# Shaping a nanobody to a helical face of a hemerythrin domain

A protein surface that mixes charged and greasy side chains poses an awkward problem: a binder must cover the hydrocarbon without burying charges that are better off in water. The site studied here, on a hemerythrin domain-containing protein from an Acidobacteriota bacterium, is such a surface. All structures and binding effects described are computed predictions, not laboratory measurements.

Target sequence: MFLQHQELLLRFELGRAASRLNEYEIELKAHMKVEEELLMPVYRRAGRIEGGPPEFFTGEHERMLSLLGKFQIAIGDLKPGQSDLPRRIIRIFDEEAVYKSLCEHHEERERNIFFPALDRVTEEDERRELVARSLGANPSIRGNFDSLTDAGAK

Starting nanobody: DVQLVESGGGLVQPGGSLRLSCAASGDIFDVLYMGWYRQAPGKQRELVATIMSDGTIDYADSVKGRFTISRDNAKNTVYLQMNSLRPEDTAVYYCNAAFWNRGDILYEYWGQGTLVTVSS

Predicted structure:
Amino acid sequence: MFLQHQELLLRFELGRAASRLNEYEIELKAHMKVEEELLMPVYRRAGRIEGGPPEFFTGEHERMLSLLGKFQIAIGDLKPGQSDLPRRIIRIFDEEAVYKSLCEHHEERERNIFFPALDRVTEEDERRELVARSLGANPSIRGNFDSLTDAGAK
Amino acid sequence: DVQLVESGGGLVQPGGSLRLSCAASGDIFDVLYMGWYRQAPGKQRELVATIMSDGTIDYADSVKGRFTISRDNAKNTVYLQMNSLRPEDTAVYYCNAAFWNRGDILYEYWGQGTLVTVSS
């Protein structure tokens, strides 16, 4: 999904690239809201986990959104027909590589720490209800729950 | 690399006061939080107080009204003013911090600990 605005930038479709990045951010915020409002309170039952204090997850979310805001400004500053437009786009991609790395580290922390802890602290009925409520709030989060059935304490 | 160095621990009578300091040194790009944990003999390490980069402060219930956390951002130093000390405050106090590196990767750090003993 993040790659789609980059593909549009490569085609010099600047308005569509900005719009697509905005749609990506809206979808990302919806994912973050489910994680922070529905899942995090349950995660806190696990107590403090090394490498996974709750502030790491929310801090990473805030940093990701801050970076997206910078990219939106940078893309908004691009003008059709600029003679250096390809170089300006390359510079944006260099900065976006930092964001991609942050996302990879954040997803790894979720996969290895956050979701396994949710499995450990929930009973099967509670877990099933939590997943149903989360999907009701944001159906696109479905893939994040695949590991719960495989990582269950049972 | 980053190091946290605590100071200010010691022996004090019940009702007394101590001020702990923790200085962070090394390649610190940005701060997520700094704070204090403690571990009494035979017990798990527990939160005492944290201060977030935005200034939000959280205290353990057992220390509210007696302990005050503060931070000097220019020195990357966090302080814990401990008043009205009780024997149950006896523990090793650990400085704890989370910092971002230049690559926007978040790491957690711990100090070596400083012993606080509250006894007659």
């Amino acid at each position: 999904m993040f790659l789609q605005h980059q593909e549009l930038l490569l085609r010099f479709e600047l308005g569509r690239a900005a719009s697509r990045l905005n749609e990506y951010e809206i979808e990302l915020k919806a994912h973050m809201k489910v994680e922070e409002e529905l899942l995090m309170p349950v995660y806190r039952r696990a107590g403090r986990i090394e490498g996974g204090p709750p502030e790491f997850f929310t801090g990473e979310h805030e940093r990701m959104l801050s970076l997206l805001g910078k990219f939106q400004i940078a893309i908004g500053d691009l003008k059709p027909g600029q003679s250096d437009l390809p170089r300006r786009i390359i510079r944006i991609f260099d900065e976006e590589a930092v964001y991609k790395s942050l996302c990879e580290h954040h997803e790894e922390r979720e996969r290895n720490i956050f979701f396994p802890a949710l499995d450990r602290v929930t009973e099967e009925d509670e877990r099933r209800e939590l997943v149903a409520r989360s999907l009701g709030a944001n159906p696109s989060i479905r893939g994040n729950f695949d590991s719960l059935t495989d990582a269950g304490a049972k | 690399d980053v190091q946290l160095v605590e100071s200010g621990g010691g022996l004090v009578q019940p009702g007394g006061s101590l001020r702990l300091s923790c200085a962070a040194s090394g390649d610190i790009f940005d701060v997520l939080y700094m704070g204090w944990y403690r571990q009494a003999p035979g017990k798990q390490r527990e939160l005492v107080a944290t201060i977030m980069s935005d200034g939000t402060i959280d205290y353990a219930d057992s220390v509210k009204g007696r302990f005050t956390i503060s931070r000097d951002n220019a020195k990357n130093t966090v302080y814990l003013q401990m008043n009205s000390l009780r024997p149950e405050d006896t523990a090793v106090y650990y400085c704890n911090a989370a910092f971002w590196n230049r690559g926007d990767i978040l790491y957690e750090y711990w100090g070596q600990g400083t012993l606080v003993t509250v006894s007659s």

Residues are numbered sequentially along each chain, without an antibody numbering scheme. The target presents F56 on a helix among E55, E60 and R63, with V98, L102 and H105 on further helical surface and R48 in a loop. Each variant makes one swap in the parent sequence, the best nanobody so far.

## E108F

With E108F, predicted binding deteriorates sharply. In the parent, this CDR3 glutamate forms a salt bridge with target R48 and lies against target F56. The variant cannot be placed reliably on the target, so its contacts are unknown. A bulky ring probably suits this partly polar spot poorly.

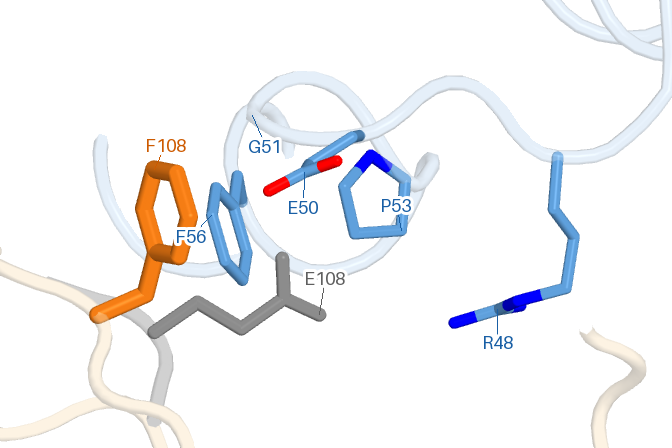
E108F near target R48, E50 and F56, with the old side chain in gray, the new one in orange and target residues in blue. Each close-up shows one of several predicted models, with close polar atoms joined by dashes; the text follows the consensus of the predictions, so the two can differ.

## W100F

Next to the parent sequence, W100F is predicted to bind worse. The CDR3 tryptophan spreads across target G59, E60 and R63, whereas phenylalanine reaches only R63. Binder L106 picks up E60, apparently without making up the loss. Glycine leaves a flat patch on a helix, which the broader ring likely covers better.

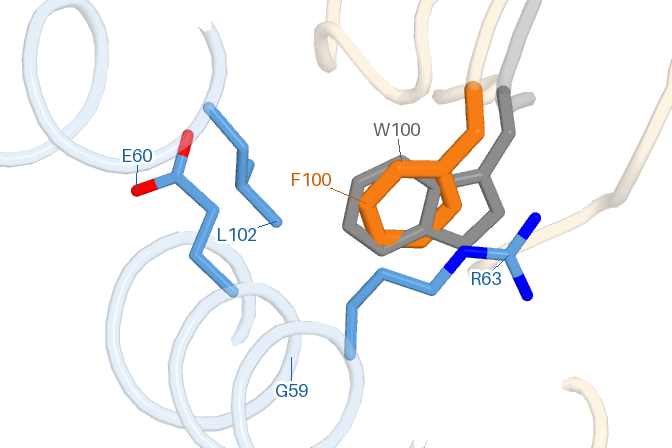
W100F beside target G59, E60, R63 and L102.

## W100K

The W100K variant's modelled grip is far looser, and no dependable bound structure emerges. Lysine could in principle pair with target E60, but it offers no flat face and brings positive charge near target R63. Both swaps here suggest a need for broad aromatic surface.

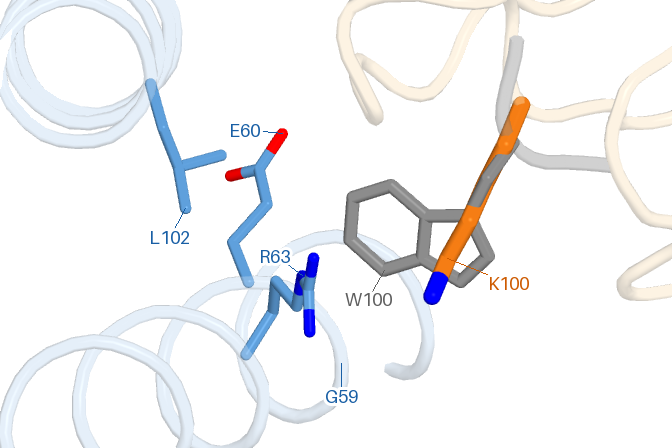
W100K with target G59, E60, R63 and L102.

## L106F

Predicted binding falls steeply with L106F. The CDR3 leucine rests against target F56, and the variant's placement is too uncertain to show what replaces that contact. Since both side chains are hydrophobic, size or shape is the likelier difficulty.

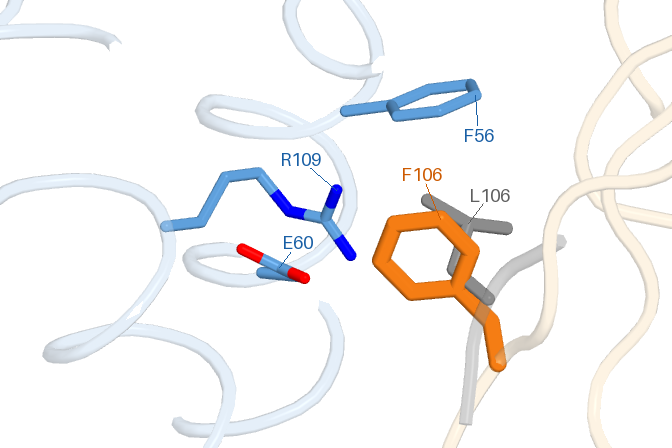
L106F near target F56, E60 and R109.

## Y33L

Y33L is predicted to bind better and becomes the parent sequence. The CDR1 tyrosine hydrogen-bonds to target R48 and touches E55 and F56. Leucine keeps only the E55 contact in this model, while binder E108 comes near the like-charged target E50. These changes do not explain the gain, although a compact nonpolar side chain may let the surfaces settle together more easily.

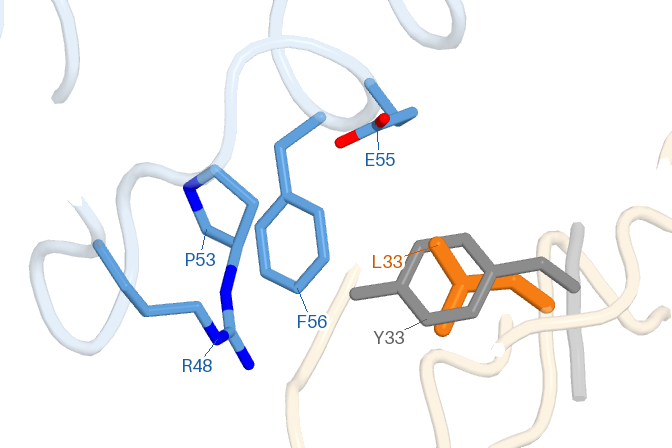
Y33L among target R48, P53, E55 and F56.

## N101D

Adding N101D tightens the computed grip, and the swap is carried forward. Neither asparagine nor aspartate at this CDR3 position touches the target consistently. Elsewhere, binder L47 meets target R48, binder E108 loses its salt bridge to R48, and binder D58 approaches the like-charged target E55. The benefit seems indirect, perhaps through loop shape or overall charge.

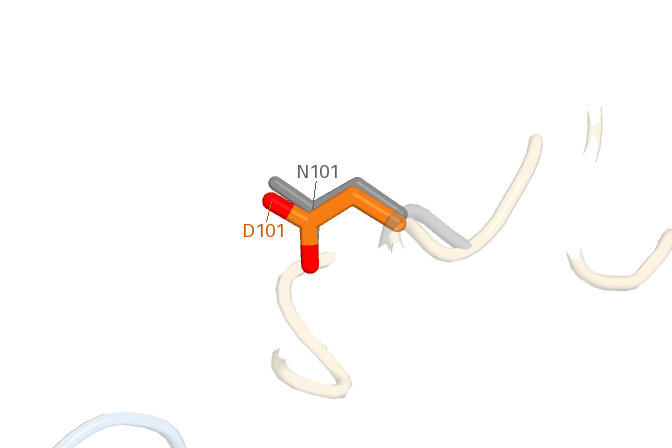
N101D, with no target residue close enough to be drawn.

## E108D

With E108D, predicted binding deteriorates. In the current parent, glutamate hydrogen-bonds to the backbone of target G51 and lies against F56. Aspartate retains F56 but loses the hydrogen bond, and binder D58 also leaves target E55. Because the charge is unchanged, reach appears to matter. Together with E108F, this points to a long side chain with a polar tip.

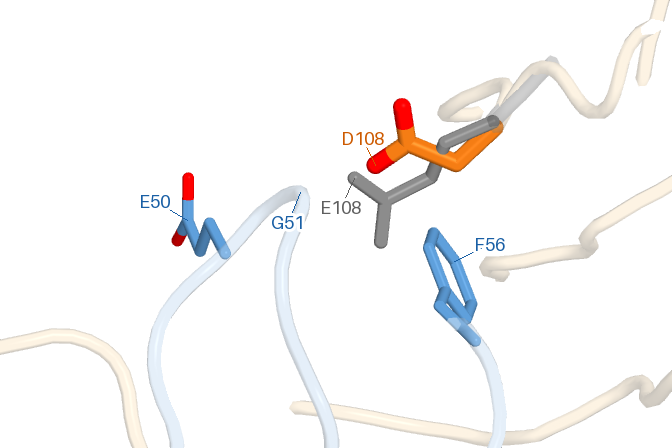
E108D beside target E50, G51 and F56.

## T50V

T50V is predicted to bind about as well as the parent sequence, which stays in place. The CDR2 threonine only grazes target R48, and the similarly shaped valine makes no lasting contact. Binder D58 again moves away from target E55, with no evident benefit. The threonine hydroxyl seems to contribute little.

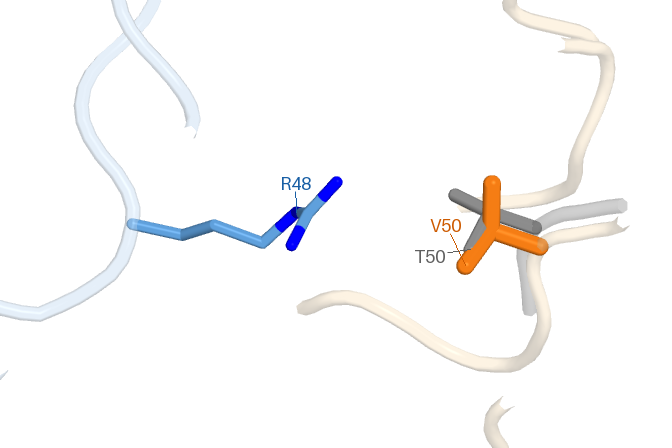
T50V near target R48.

## Y107K

The modelled grip of Y107K is essentially no tighter or looser, so the swap is not kept. Neither side chain at this CDR3 position engages the target steadily, which probably explains why such different chemistry is tolerated. Binder D104 stops nestling against target R63, at little apparent cost.

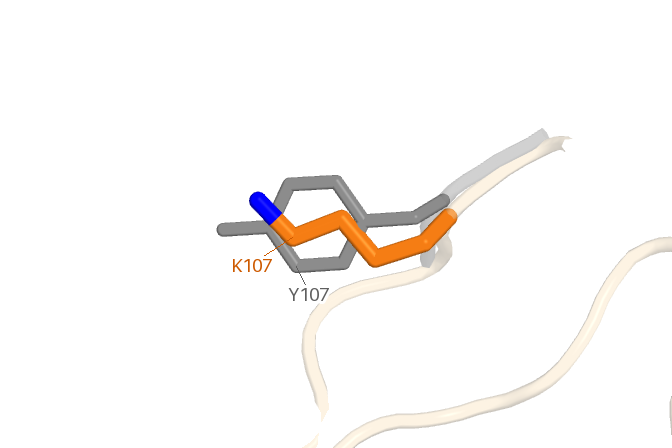
Y107K, with no target residue near enough to appear.

## D104G

Predicted binding improves with D104G, which joins Y33L and N101D in the parent sequence. The CDR3 aspartate touches target V98 and R63 and forms a salt bridge with the latter. Glycine gives these up and merely brushes V98 and L102, but binder W100 now reaches target L102. Removing a charge beside hydrophobic residues, or freeing the backbone, may let the tryptophan seat more fully.

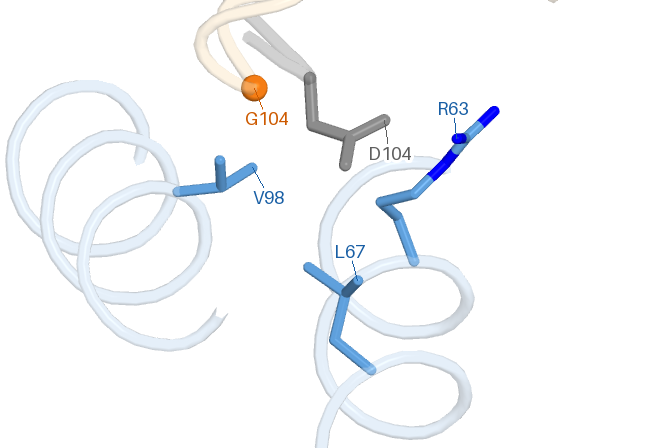
D104G near target R63, L67 and V98.

## D30S

Against this new parent, D30S is predicted to bind far worse. The CDR1 aspartate forms a salt bridge with target R63, while the short, neutral serine finds no stable partner. With D104 already gone, the swap removes the remaining charge pairing to that arginine, which may explain the size of the loss.

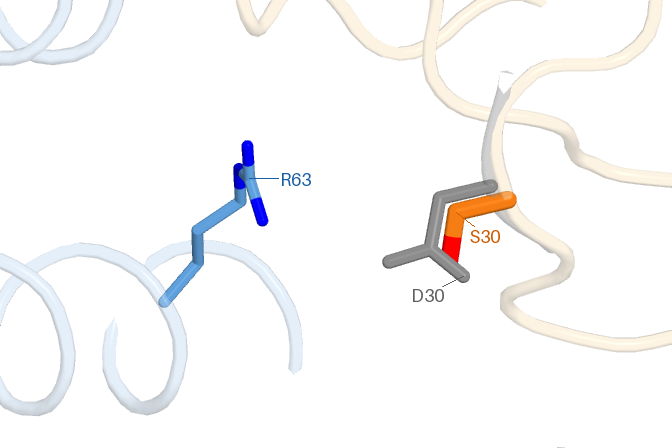
D30S with target R63.

## L32F

L32F has a looser computed grip. The CDR1 leucine touches target F56, and phenylalanine extends to E55 and G59 as well. However, binder L33 loses its contact with target E55, and binder E108 shifts away from target E50. The ring seems to gain its contacts by disturbing the surrounding fit.

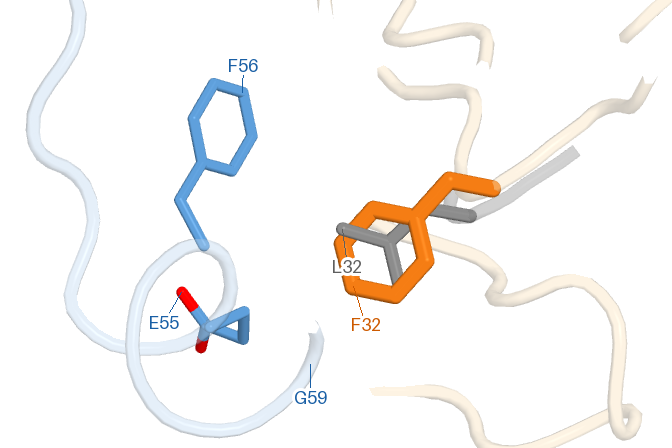
L32F beside target E55, F56 and G59.

## D30E

With D30E, predicted binding declines, though less than with serine. Glutamate preserves the salt bridge to target R63, so the contacts alone do not explain the result. Its extra methylene may give poorer geometry or more flexibility to restrain on binding.

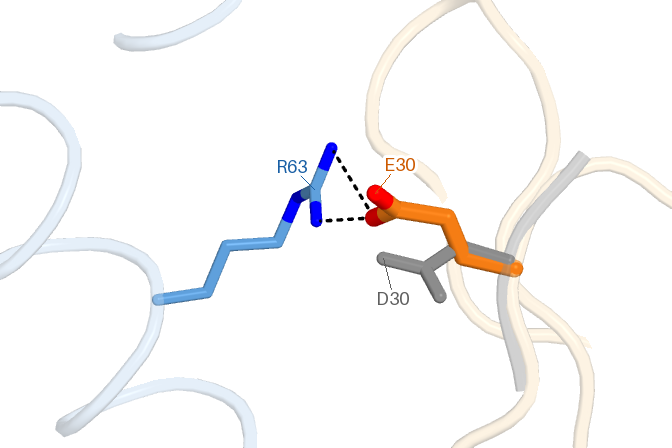
D30E near target R63.

## L106W

L106W is expected to bind far worse than the parent sequence. Leucine here lies against target F56, and its backbone now hydrogen-bonds to target R109. As with phenylalanine, tryptophan yields no trustworthy complex, strengthening the inference that this space cannot accommodate an aromatic ring.

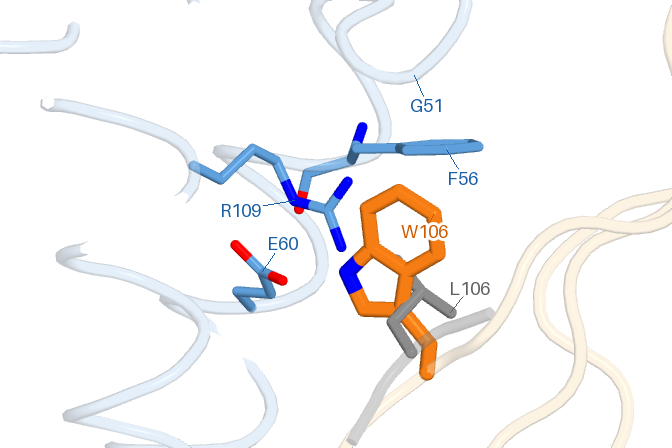
L106W laid onto the earlier design's pose, with target G51, F56, E60 and R109.

## L33K

The L33K variant's predicted grip is looser. In the current parent, leucine touches both target E55 and F56. Lysine forms a salt bridge with E55, but loses F56 and sits near the positive target R48. Binder E108 regains its bridge to R48, while binder L47 and W110 lose close contact with target R48 and E50, respectively. Leucine thus outperforms both tyrosine and lysine, plausibly by being compact and nonpolar.

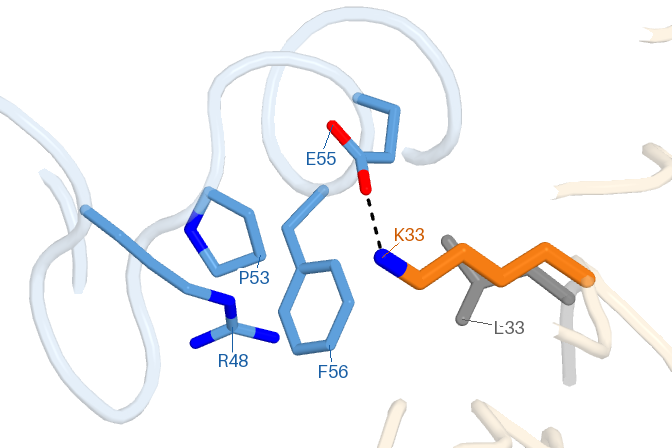
L33K among target R48, P53, E55 and F56.

## I105Q

Computed binding weakens with I105Q. Both side chains at this CDR3 position touch target H105, but glutamine offers the ring a more polar, flexible partner. As with L33K, the bridge from binder E108 to target R48 returns while binder L47 and W110 lose packing. Isoleucine may help hold the wider interface in position.

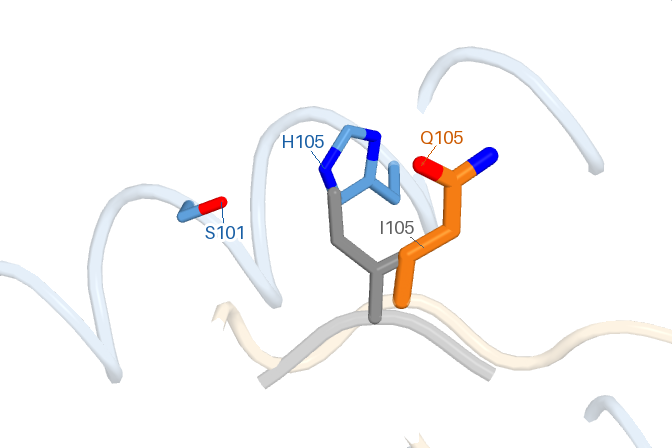
I105Q beside target S101 and H105.

## L32I

L32I is predicted to bind much worse than the parent sequence. Leucine sits against target F56, but its isomer leaves the binding arrangement unresolved. Isoleucine branches closer to the backbone, which may disturb CDR1 or its fit to the helix. Taken with L32F, this suggests that hydrophobicity is insufficient without the shape of leucine.

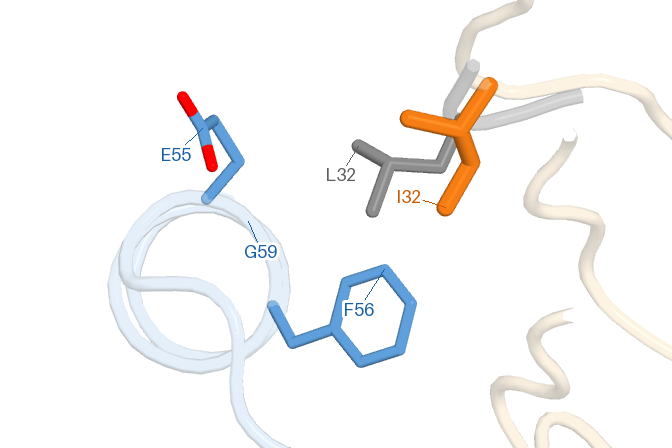
L32I near target E55, F56 and G59.

## G103R

The modelled grip of G103R is about unchanged, and the parent sequence is retained. This CDR3 glycine skims target V98, S101 and L102. The arginine variant gains a backbone hydrogen bond to S101, while binder Y37 loses packing against target R48. The two effects may roughly cancel.

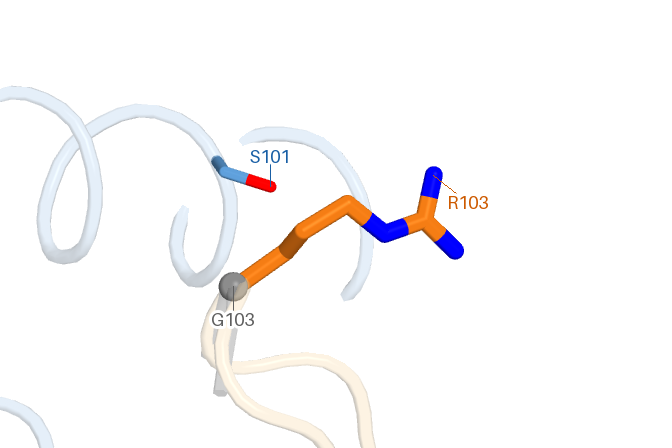
G103R with target S101.

## The design carrying Y33L, N101D and D104G

The best design combines Y33L, N101D and D104G. Its predicted binding is far better than that of the starting nanobody, and its interface is modelled with confidence.

Final nanobody: DVQLVESGGGLVQPGGSLRLSCAASGDIFDVLLMGWYRQAPGKQRELVATIMSDGTIDYADSVKGRFTISRDNAKNTVYLQMNSLRPEDTAVYYCNAAFWDRGGILYEYWGQGTLVTVSS

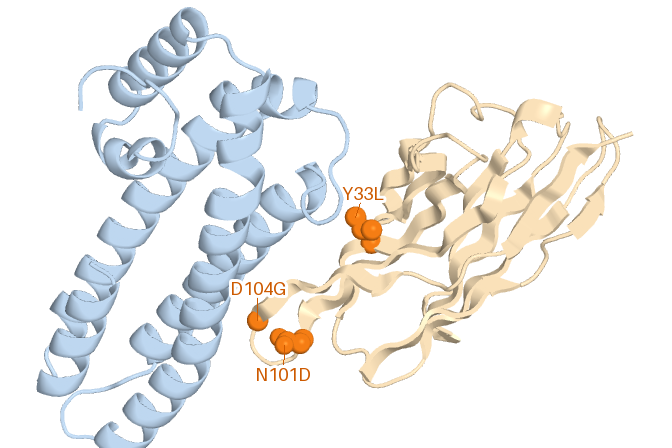
The whole final complex, with the target in pale blue, the binder in pale orange and side chains that differ from the start as orange spheres.

## What the target asks of a binder

The predictions favor a closely fitted, mostly aliphatic cover for target F56, supplied by binder L32, L33, A98 and L106. Leucine does best among the residues tried at 32, 33 and 106. Aromatic rings do worse at all three, as do isoleucine at 32 and lysine at 33. The place for a broad ring is binder position 100, where tryptophan spans target G59, E60, R63 and L102. Glycine at binder 104 appears to help it, and isoleucine is preferred to glutamine at 105, against target H105.

The favored polar contacts depend on length: aspartate at binder 30 for target R63, and glutamate at 108 for the backbone of target G51. Aspartate is also preferred to asparagine at 101, despite making no steady contact. Binder Y37, L47 and W110 meet target R48 and E50 in the loop, though none was varied, and the swaps tried at 50, 103 and 107 make little difference.

Above all, the predictions argue against adding bulk around target F56 or pursuing salt bridges for their own sake. N101D and D104G each give up a salt bridge and improve modelled binding, whereas L33K and I105Q gain such pairings and weaken it.